# Interface mutations in a minibinder against a DUF3718 domain-containing protein

The starting design was a 94-residue minibinder, set against a DUF3718 domain-containing protein from Alteromonadaceae mainly through its first strand and second helix.

Target sequence: MLKIVKTSLVIATATLAFTGTAHANVEEALANICNIVTADDKGELRKKIRSVESDYRLKLHDYYSGISCNGQSLIRTAIENNAVEVGTLLVKKMPSKELQAPEKDGKTLQAWISENGHQSHAIASVLEGRL

Starting binder sequence: SPPVELALLDLGDGTRVLQLRMSERQFRRFYEQNRDLFERAERALAAGEAHPDPPGIKITVVERDGLYDVTITVYRDSELFREVLARALQFIQQ

Computed backbone of the complex, before any changes:
């Protein structure tokens, strides 16, 4: 049974999250990142990462696992599209711990690379240096 | 059907606030997909009424004119905030 909790939360605070000092429209700010990665546009990706950090105080690893491009993570998308420049940038900016973590489908990047025959890909070599 | 809206607020003391606005159908789906977060928030609320606990999570749902505002407050826990943010972003992309 669904419970809707009417809160004693101050309504003005909740309203300010959408109208005050809050940063709305995070989803629009991230809308074209899949296209940037697919196009191997390193300059635009760097600019996007910096603007998201400046505007929303989010680092790449804060939103990486929340973004899906045709069901795949950003680094997998880069590999599938042979987007070596953006793939290299992504691997270098992600913390090593996050690069080793299982992704949405339960597979690590390294396991997925092996299973899909990408062991010789340039991005796979960069990843190996970060593990 | 309008897209789900997401807003972020950083209170500066390690508390991060995520607010989503969605339809009733979207809220039912969000709740079903994230029952564990709602249960965790319910336990944290119950614990806070007895005495303060370690950093946690609070979820408030306000319905107005058929729209649901879901406010998720994460207290001093950047790992939990990233998990909540990832779920919100994944939900919006559906």
């Amino acid at each position: 049974m669904l419970k809707i909790v009417k809160t004693s939360l101050v309504i003005a605070t909740a309203t300010l999250a959408f109208t005050g000092t809050a940063h709305a429209n995070v989803e629009e700010a991230l809308a074209n990142i899949c296209n940037i990665v697919t196009a191997d546009d390193k300059g635009e990706l760097r600019k996007k990462i910096r603007s998201v950090e400046s505007d929303y105080r989010l680092k790449l690893h804060d939103y990486y696992s929340g973004i899906s491009c045709n069901g795949q993570s950003l680094i997998r998308t880069a590999i599938e599209n042979n987007a070596v420049e953006v793939g290299t940038l992504l691997v270098k900016k992600m913390p090593s711990k996050e690069l080793q973590a299982p992704e949405k489908d339960g597979k690590t990047l390294q396991a997925w690379i092996s299973e899909n025959g990408h062991q010789s890909h340039a991005i796979a070599s960069v990843l190996e240096g970060r593990l | 059907s309008p897209p789900v809206e997401l807003a972020l607020l950083d209170l500066g003391d390690g508390t991060r606030v995520l607010q989503l606005r969605m339809s009733e159908r979207q809220f039912r789906r969000f709740y079903e997909q994230n029952r564990d977060l709602f249960e965790r928030a319910e336990r944290a609320l119950a614990a806070g009424e007895a005495h303060p606990d370690p950093p946690g999570i609070k979820i408030t749902v306000v319905e107005r004119d058929g729209l649901y505002d879901v406010t998720i407050t994460v207290y001093r826990d950047s790992e939990l905030f990233r998990e909540v943010l990832a779920r919100a972003l994944q939900f919006i992309q559906q």

All structures and binding changes described here came from a computational model's assessment of each variant's interface, and none was measured.

On strand 1, binder L6 and L8 formed backbone hydrogen bonds with target N25 and H23, respectively, and both lay against target V26. In the following loop, binder D10 made a salt bridge with target R57. Helix 2 laid binder F81, L85 and L89 across a surface that included target L30, L58, Y63 and G66, while binder R82 paired with target D62. Each round added mutations to the best design so far, termed the reference, and was judged against it.

## Strand 1 and the adjoining loop

Round 1 combined E5S and L8V. Binder E5 had only grazed target E27, whereas L8 had contacted target H23, V26 and L58. The variant showed a gain in predicted affinity and became the reference. S5 remained marginal, V8 kept only the contact with target V26, and binder L6 acquired a backbone hydrogen bond with that same residue. Valine favors extended backbones and may have improved strand pairing, although its effect was not separated from that of E5S.

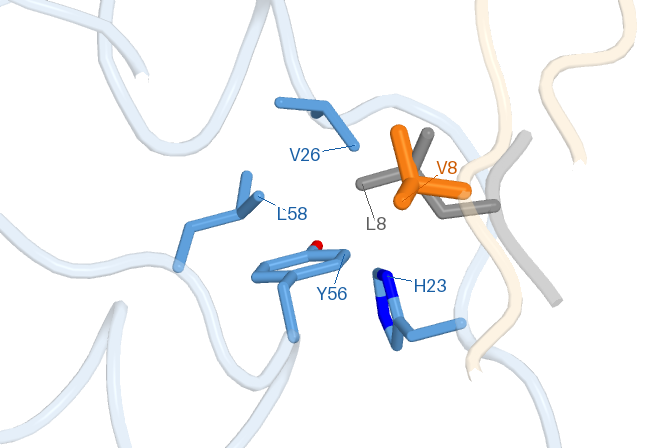
L8V beside target H23, V26, Y56 and L58, with the old side chain in gray, the new one in orange and target residues in blue. Here and below, any dashes link polar atoms that lie close in one sampled model; a bond that most other predictions lack is treated as absent in the text.

Round 2 paired D10N, at the salt bridge to target R57, with E42Y, at a helix 1 position lacking any persistent target contact. Modelled in complex with the target, the variant was seemingly a weaker binder and was set aside. The binder shifted, with N10 still against target R57 and Y42 still unengaged. Removing a negative charge beside the arginine, with no new packing in return, was a plausible cause.

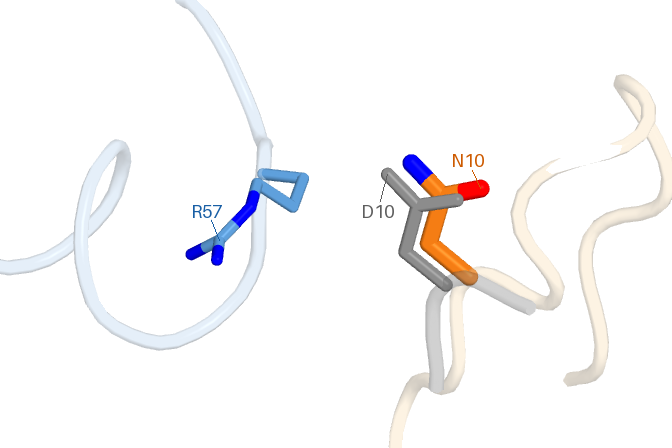
The binder's D10N mutation next to target R57.

## Helix 2 and strands 1 and 2

Round 3 introduced L89I and Q93V into helix 2. Binder L89 had rested on target L30, Y63 and G66, and Q93 had hydrogen-bonded to the backbone of target S68. With these mutations in the binder, predicted affinity fell sharply. The complex could not be modelled reliably, so the new contacts were unknown. Both replacements branch at the β-carbon, which may have suited the helix poorly, and a valine side chain cannot form hydrogen bonds.

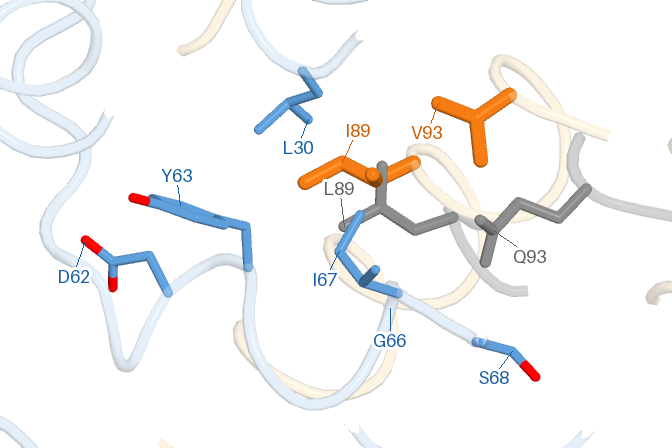
L89I and Q93V with target L30, D62, Y63, G66, I67 and S68.

Round 4 combined the reversion V8L with R28L in helix 1. Binder V8 had lain against target V26, and R28 had brushed target L2. The result was a large loss of predicted affinity. In a shifted pose, L8 reached target H23, Y56 and L58, and L28 met target V5, but binder L6, A7 and A86 lost their packing on target V26, A24 and S65, respectively. Together with round 1, this suggested that valine seated the strand better than leucine, though neither round changed position 8 alone.

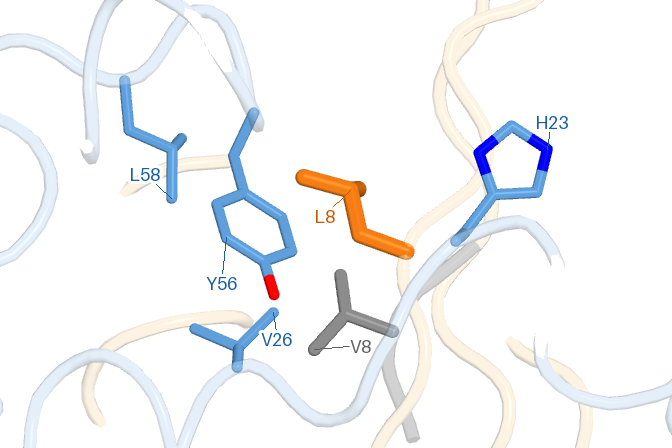
V8L among target H23, V26, Y56 and L58.

Round 5 tested Q19F and L89K. Binder Q19, on strand 2, had touched target A14 and F18, while L89 had covered target L30, Y63 and G66. The modelled variant appeared to be a much weaker binder, and no dependable placement on the target emerged. Burying a charged lysine in a largely nonpolar patch was a likely penalty, but the bulkier ring at position 19 could also have contributed.

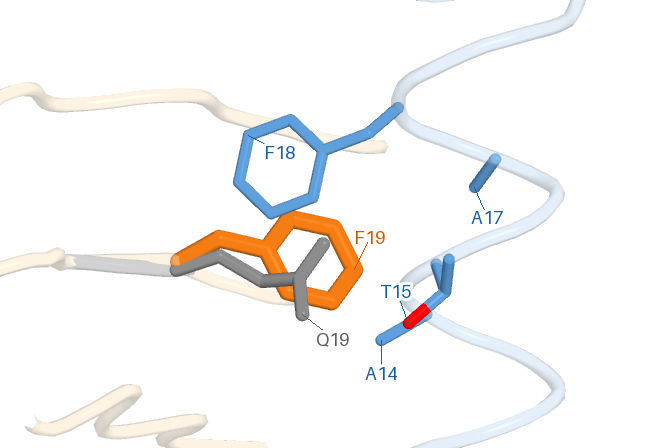
Q19F, with the variant overlaid on the earlier design's pose, near target A14, T15, A17 and F18.

## The interface margins and the paired strand

Round 6 introduced L11P, in the loop after strand 1, and A88I, in helix 2. Neither original residue had been in steady contact with the target. When both were placed in the binder, predicted affinity rose, and this variant became the reference. The new side chains also made no lasting contact, but the pose changed: binder L9 now met target F18, and binder R16 hydrogen-bonded to the backbone of target Y56. The benefit was presumably indirect, perhaps from a stiffer loop or altered packing within the binder.

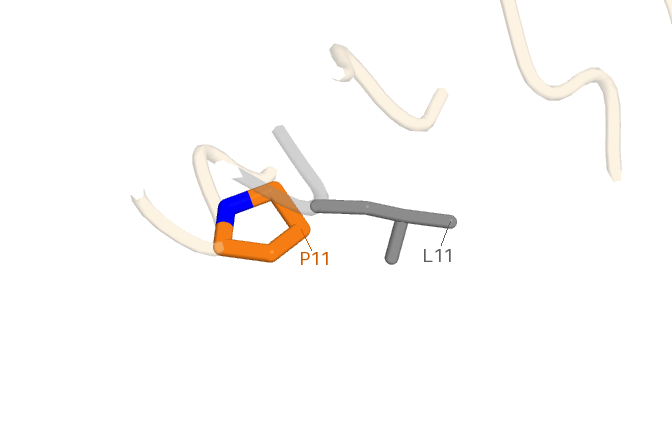
The binder's L11P mutation, with no target residue near enough to be drawn.

Round 7 combined L6K and F27T. Binder L6 had packed against target V26 and made backbone hydrogen bonds with target V26 and E27; F27, in helix 1, had no regular partner on the target. The pair produced a large loss of predicted affinity. The binder moved, leaving K6 only skimming target A24, N25 and V26, and T27 unengaged. Lysine probably replaced leucine poorly against a nonpolar valine, although removing the phenylalanine might also have disturbed the binder's fold.

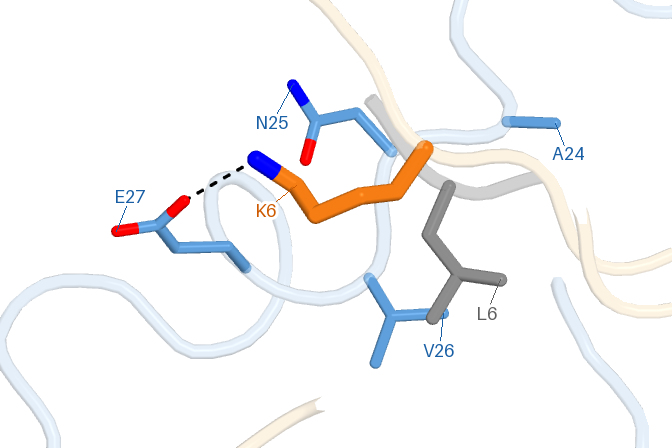
L6K alongside target A24, N25, V26 and E27.

## The face of helix 2

Round 8 made the mutations E79R and Q90F. Binder E79 had lightly touched target K97, and Q90 had hydrogen-bonded to the backbone of target S65 while resting on target G66. In the modelled complex, the variant seemed a weaker binder. The pose shifted, F90 lay against target K104 in place of the earlier contacts, and R79 sat close to the similarly charged target K97. Either the lost hydrogen bond or charge repulsion could have been responsible.

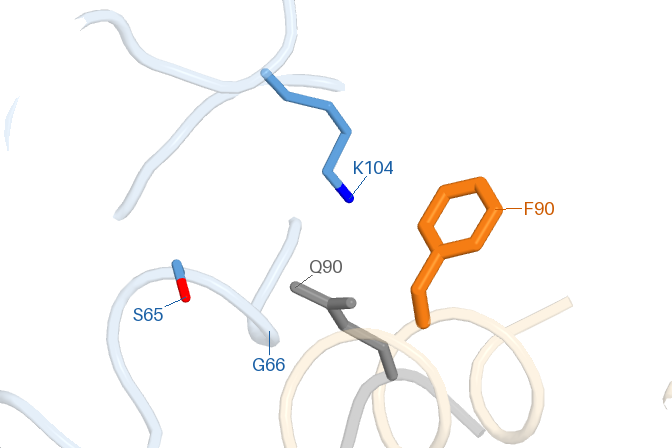
Q90F with target S65, G66 and K104.

Round 9 paired T73I, on strand 4 and without a stable target contact, with L85F, where leucine had covered target L58, D62 and Y63. With these in place, predicted affinity fell, and the round 6 design remained the reference. I73 stayed out of the interface. F85 kept the leucine's partners and added target V26, but the binder moved and its L9 left target F18. The larger ring may have gained local contact at the expense of the fit elsewhere.

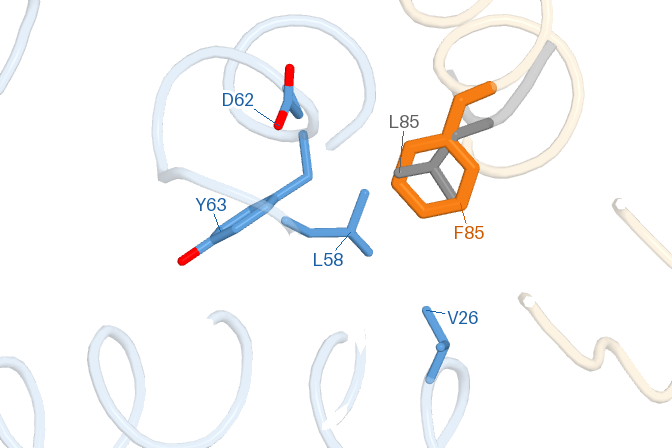
L85F among target V26, L58, D62 and Y63.

## The junction of strand 1 and its loop

Round 10 introduced L9A and D10W. Binder L9 had lain on target F18, and D10 had held the salt bridge with target R57. The variant gave a gain in predicted affinity and was carried forward as the reference. In an adjusted pose, A9 touched target F18 and A22, and W10 spread over target H23, Y56 and R57. Binder V8 also gained a backbone hydrogen bond with target H23 and packing against target Y56. The broad indole ring probably more than repaid the lost salt bridge, while the small alanine may have let the strand approach more closely.

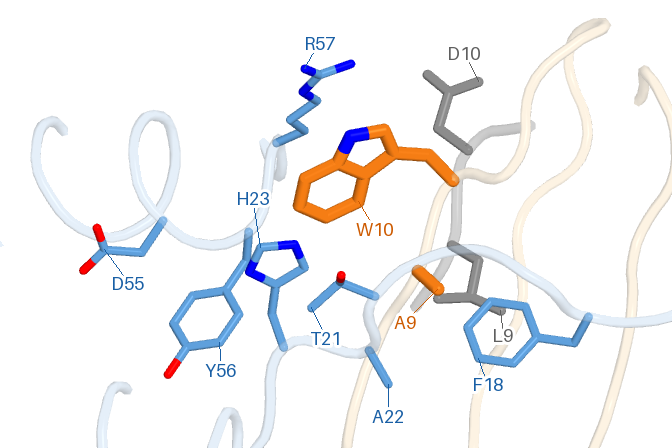
D10W and L9A with target F18, A22, H23, Y56 and R57.

Round 11 changed the same positions with A9Q and W10Y, replacing the alanine on target F18 and A22 and the tryptophan on target H23, Y56 and R57. Modelled with the target, this variant was apparently a far weaker binder. Q9 retained only target F18, and Y10 only target R57. As the pose changed, binder V8 lost target H23 and Y56, and binder P11 lost a contact with target F18, although binder E79 gained a salt bridge with target K97. Tyrosine may have been too small to span the site, or glutamine too large beside it.

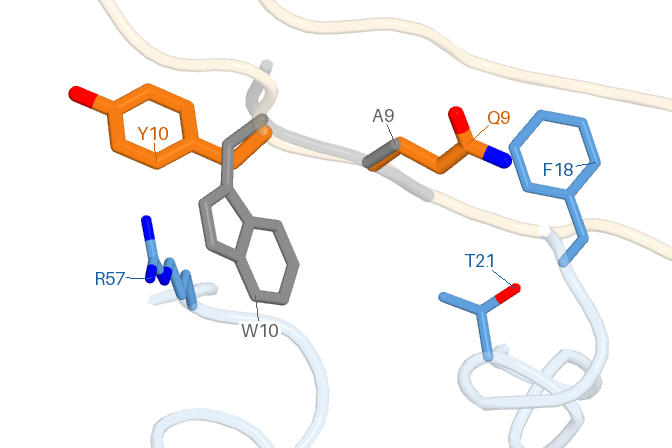
W10Y and A9Q near target F18, T21 and R57, with the old binder overlaid on the new pose.

## The ends of helix 2 and the site around target R57

Round 12 combined E63R, on strand 3, with Q93E. Binder E63 had made no consistent target contact, and Q93 had donated a hydrogen bond to the backbone of target S68. When these were put into the binder, predicted affinity held about level, and the reference was retained. R63 found no partner, while E93 rested against target S68 without the hydrogen bond. That bond therefore seemed dispensable, hinting that L89I had been the more damaging mutation in round 3.

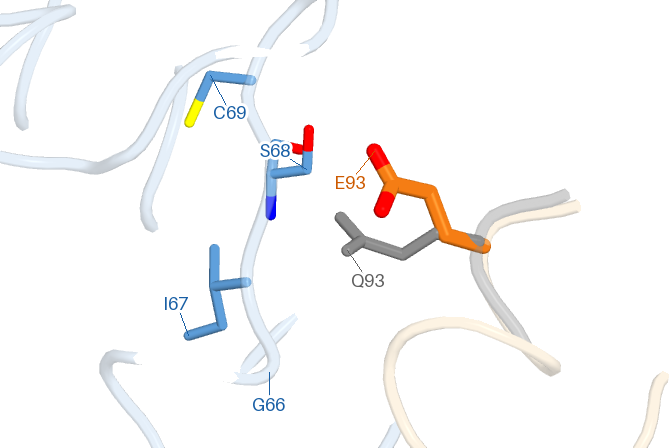
Q93E beside target G66, I67, S68 and C69.

Round 13 tested W10V and R16Y. Binder W10 had spanned target H23, Y56 and R57, and R16, on strand 2, had hydrogen-bonded to the backbone of target R57. A large loss of predicted affinity followed. V10 reached only target R57, and Y16 had no lasting contact. In the altered pose, binder A7 exchanged target A24 for F18, and binder V8 and A9 lost target Y56 and A22, respectively. Both mutations removed interactions with one small region of the target, which probably loosened the neighboring strand.

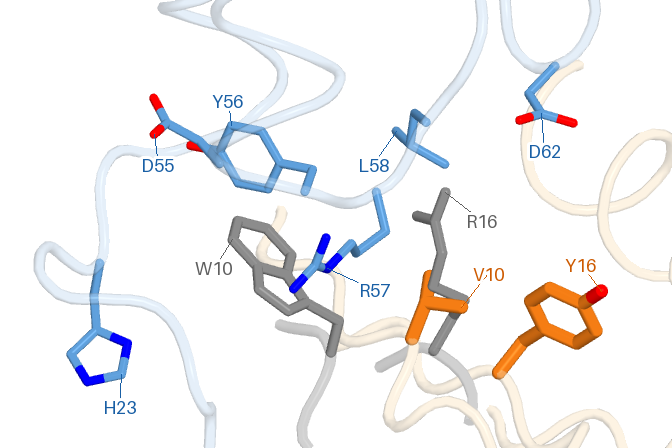
W10V and R16Y with target H23, D55, Y56, R57, L58 and D62.

Round 14 introduced V4A and F81W. Binder V4, in the loop before strand 1, had just reached target E27, and F81 had sat against target L58. The variant looked a much weaker binder in the computed complex. A4 and W81 kept the same partners, but the binder shifted, its L85 lost target L58 and Y63, and its R16 lost the bond to target R57. Since position 4 was peripheral, the likelier explanation was that tryptophan's extra bulk displaced helix 2.

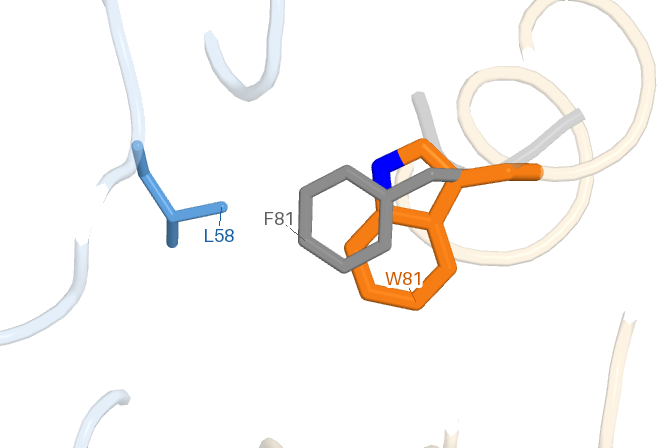
F81W against target L58.

## Strand 1 along target A22 to N25

Round 15 paired A7L with L45A. Binder A7 had packed against target A24, whereas L45, in helix 1, had no sustained contact with the target. With the pair in the binder, predicted affinity dropped steeply. L7 lay on target H23, A45 remained unengaged, and the repositioned binder brought its T71 onto target T15. Binder L6 and V8 lost their backbone bonds with target N25 and H23, and binder A9 left target A22. Leucine may have pried the paired backbones apart, with any internal cost of L45A adding to the effect.

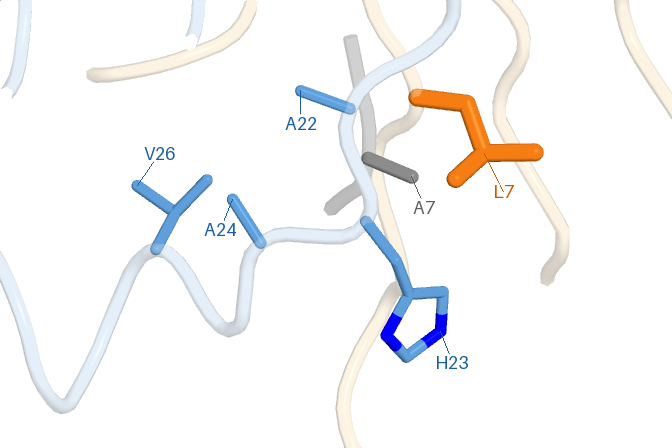
A7L beside target A22, H23, A24 and V26.

Round 16 combined W10L, at the contact with target H23, Y56 and R57, and K58A, where the strand 3 lysine had grazed target L16. The variant showed a large loss of predicted affinity. L10 kept only target R57, and A58 had no steady partner. The pose changed, moving binder A7 from target A24 to F18 and binder V8 onto target L58, and the backbone bonds to target N25 and H23 disappeared. As with valine, hydrophobic character alone apparently could not replace the reach of the indole.

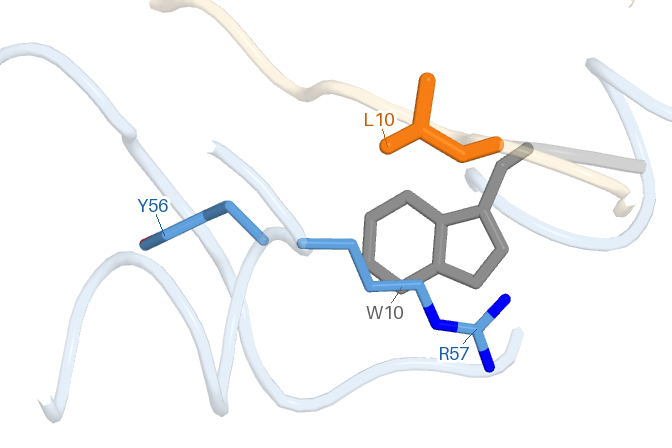
W10L near target Y56 and R57, with the old binder superimposed on the new pose.

Round 17 introduced A7M and E24D. Binder A7 had contacted target A24, and E24, in helix 1, had formed a salt bridge with target K6. Modelled on the target, the variant was seemingly a weaker binder and was not kept. The binder shifted, M7 met target A22, and the shorter D24 lost the salt bridge. The backbone bonds to target N25 and H23 were again lost, as was binder V8's contact with target Y56. The resemblance to round 15 suggested limited room at position 7.

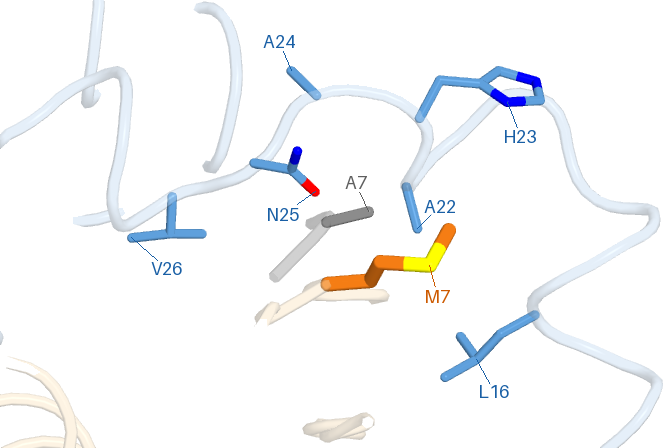
A7M with target L16, A22, H23, A24, N25 and V26.

## The whole interface

The best design was that of round 10, carrying E5S, L8V, L9A, D10W, L11P and A88I. It was predicted to bind far better than the starting design, and its interface was modelled with confidence.

Final binder sequence: SPPVSLAVAWPGDGTRVLQLRMSERQFRRFYEQNRDLFERAERALAAGEAHPDPPGIKITVVERDGLYDVTITVYRDSELFREVLARILQFIQQ

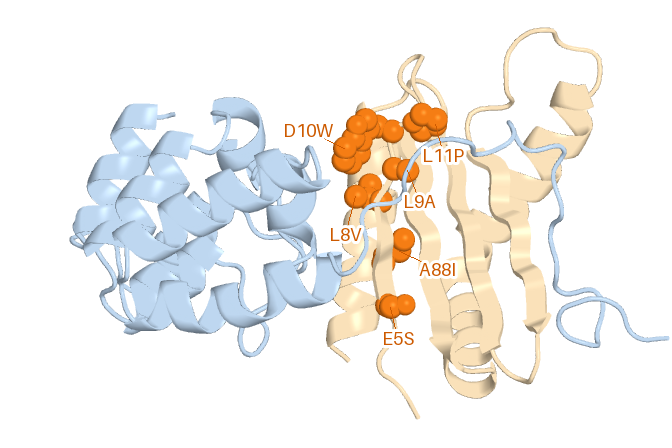
The whole final complex, with the target in pale blue, the binder in pale orange and side chains that differ from the start as orange spheres.

Because mutations came in pairs, preferences at single positions remained inferences. The predictions favored a binder strand paired backbone to backbone with target H23, N25 and V26, carrying leucine at position 6, valine at 8 and small side chains at 7 and 9. In the adjoining loop they favored tryptophan at 10, the only residue tried there that covered target H23, Y56 and R57 together. It was accompanied by proline at 11 and by an arginine at 16 that bonded to the target backbone.

On helix 2, the predictions favored keeping binder F81, L85 and L89 against the patch formed by target L30, L58 and Y63, with a hydrogen-bonding glutamine at position 90, whereas position 93 tolerated glutamate. They disfavored variants with added bulk at binder positions 7, 81 or 85, lysine at 6 or 89, isoleucine at 89, a positive charge facing target K97, or a smaller residue in place of binder W10.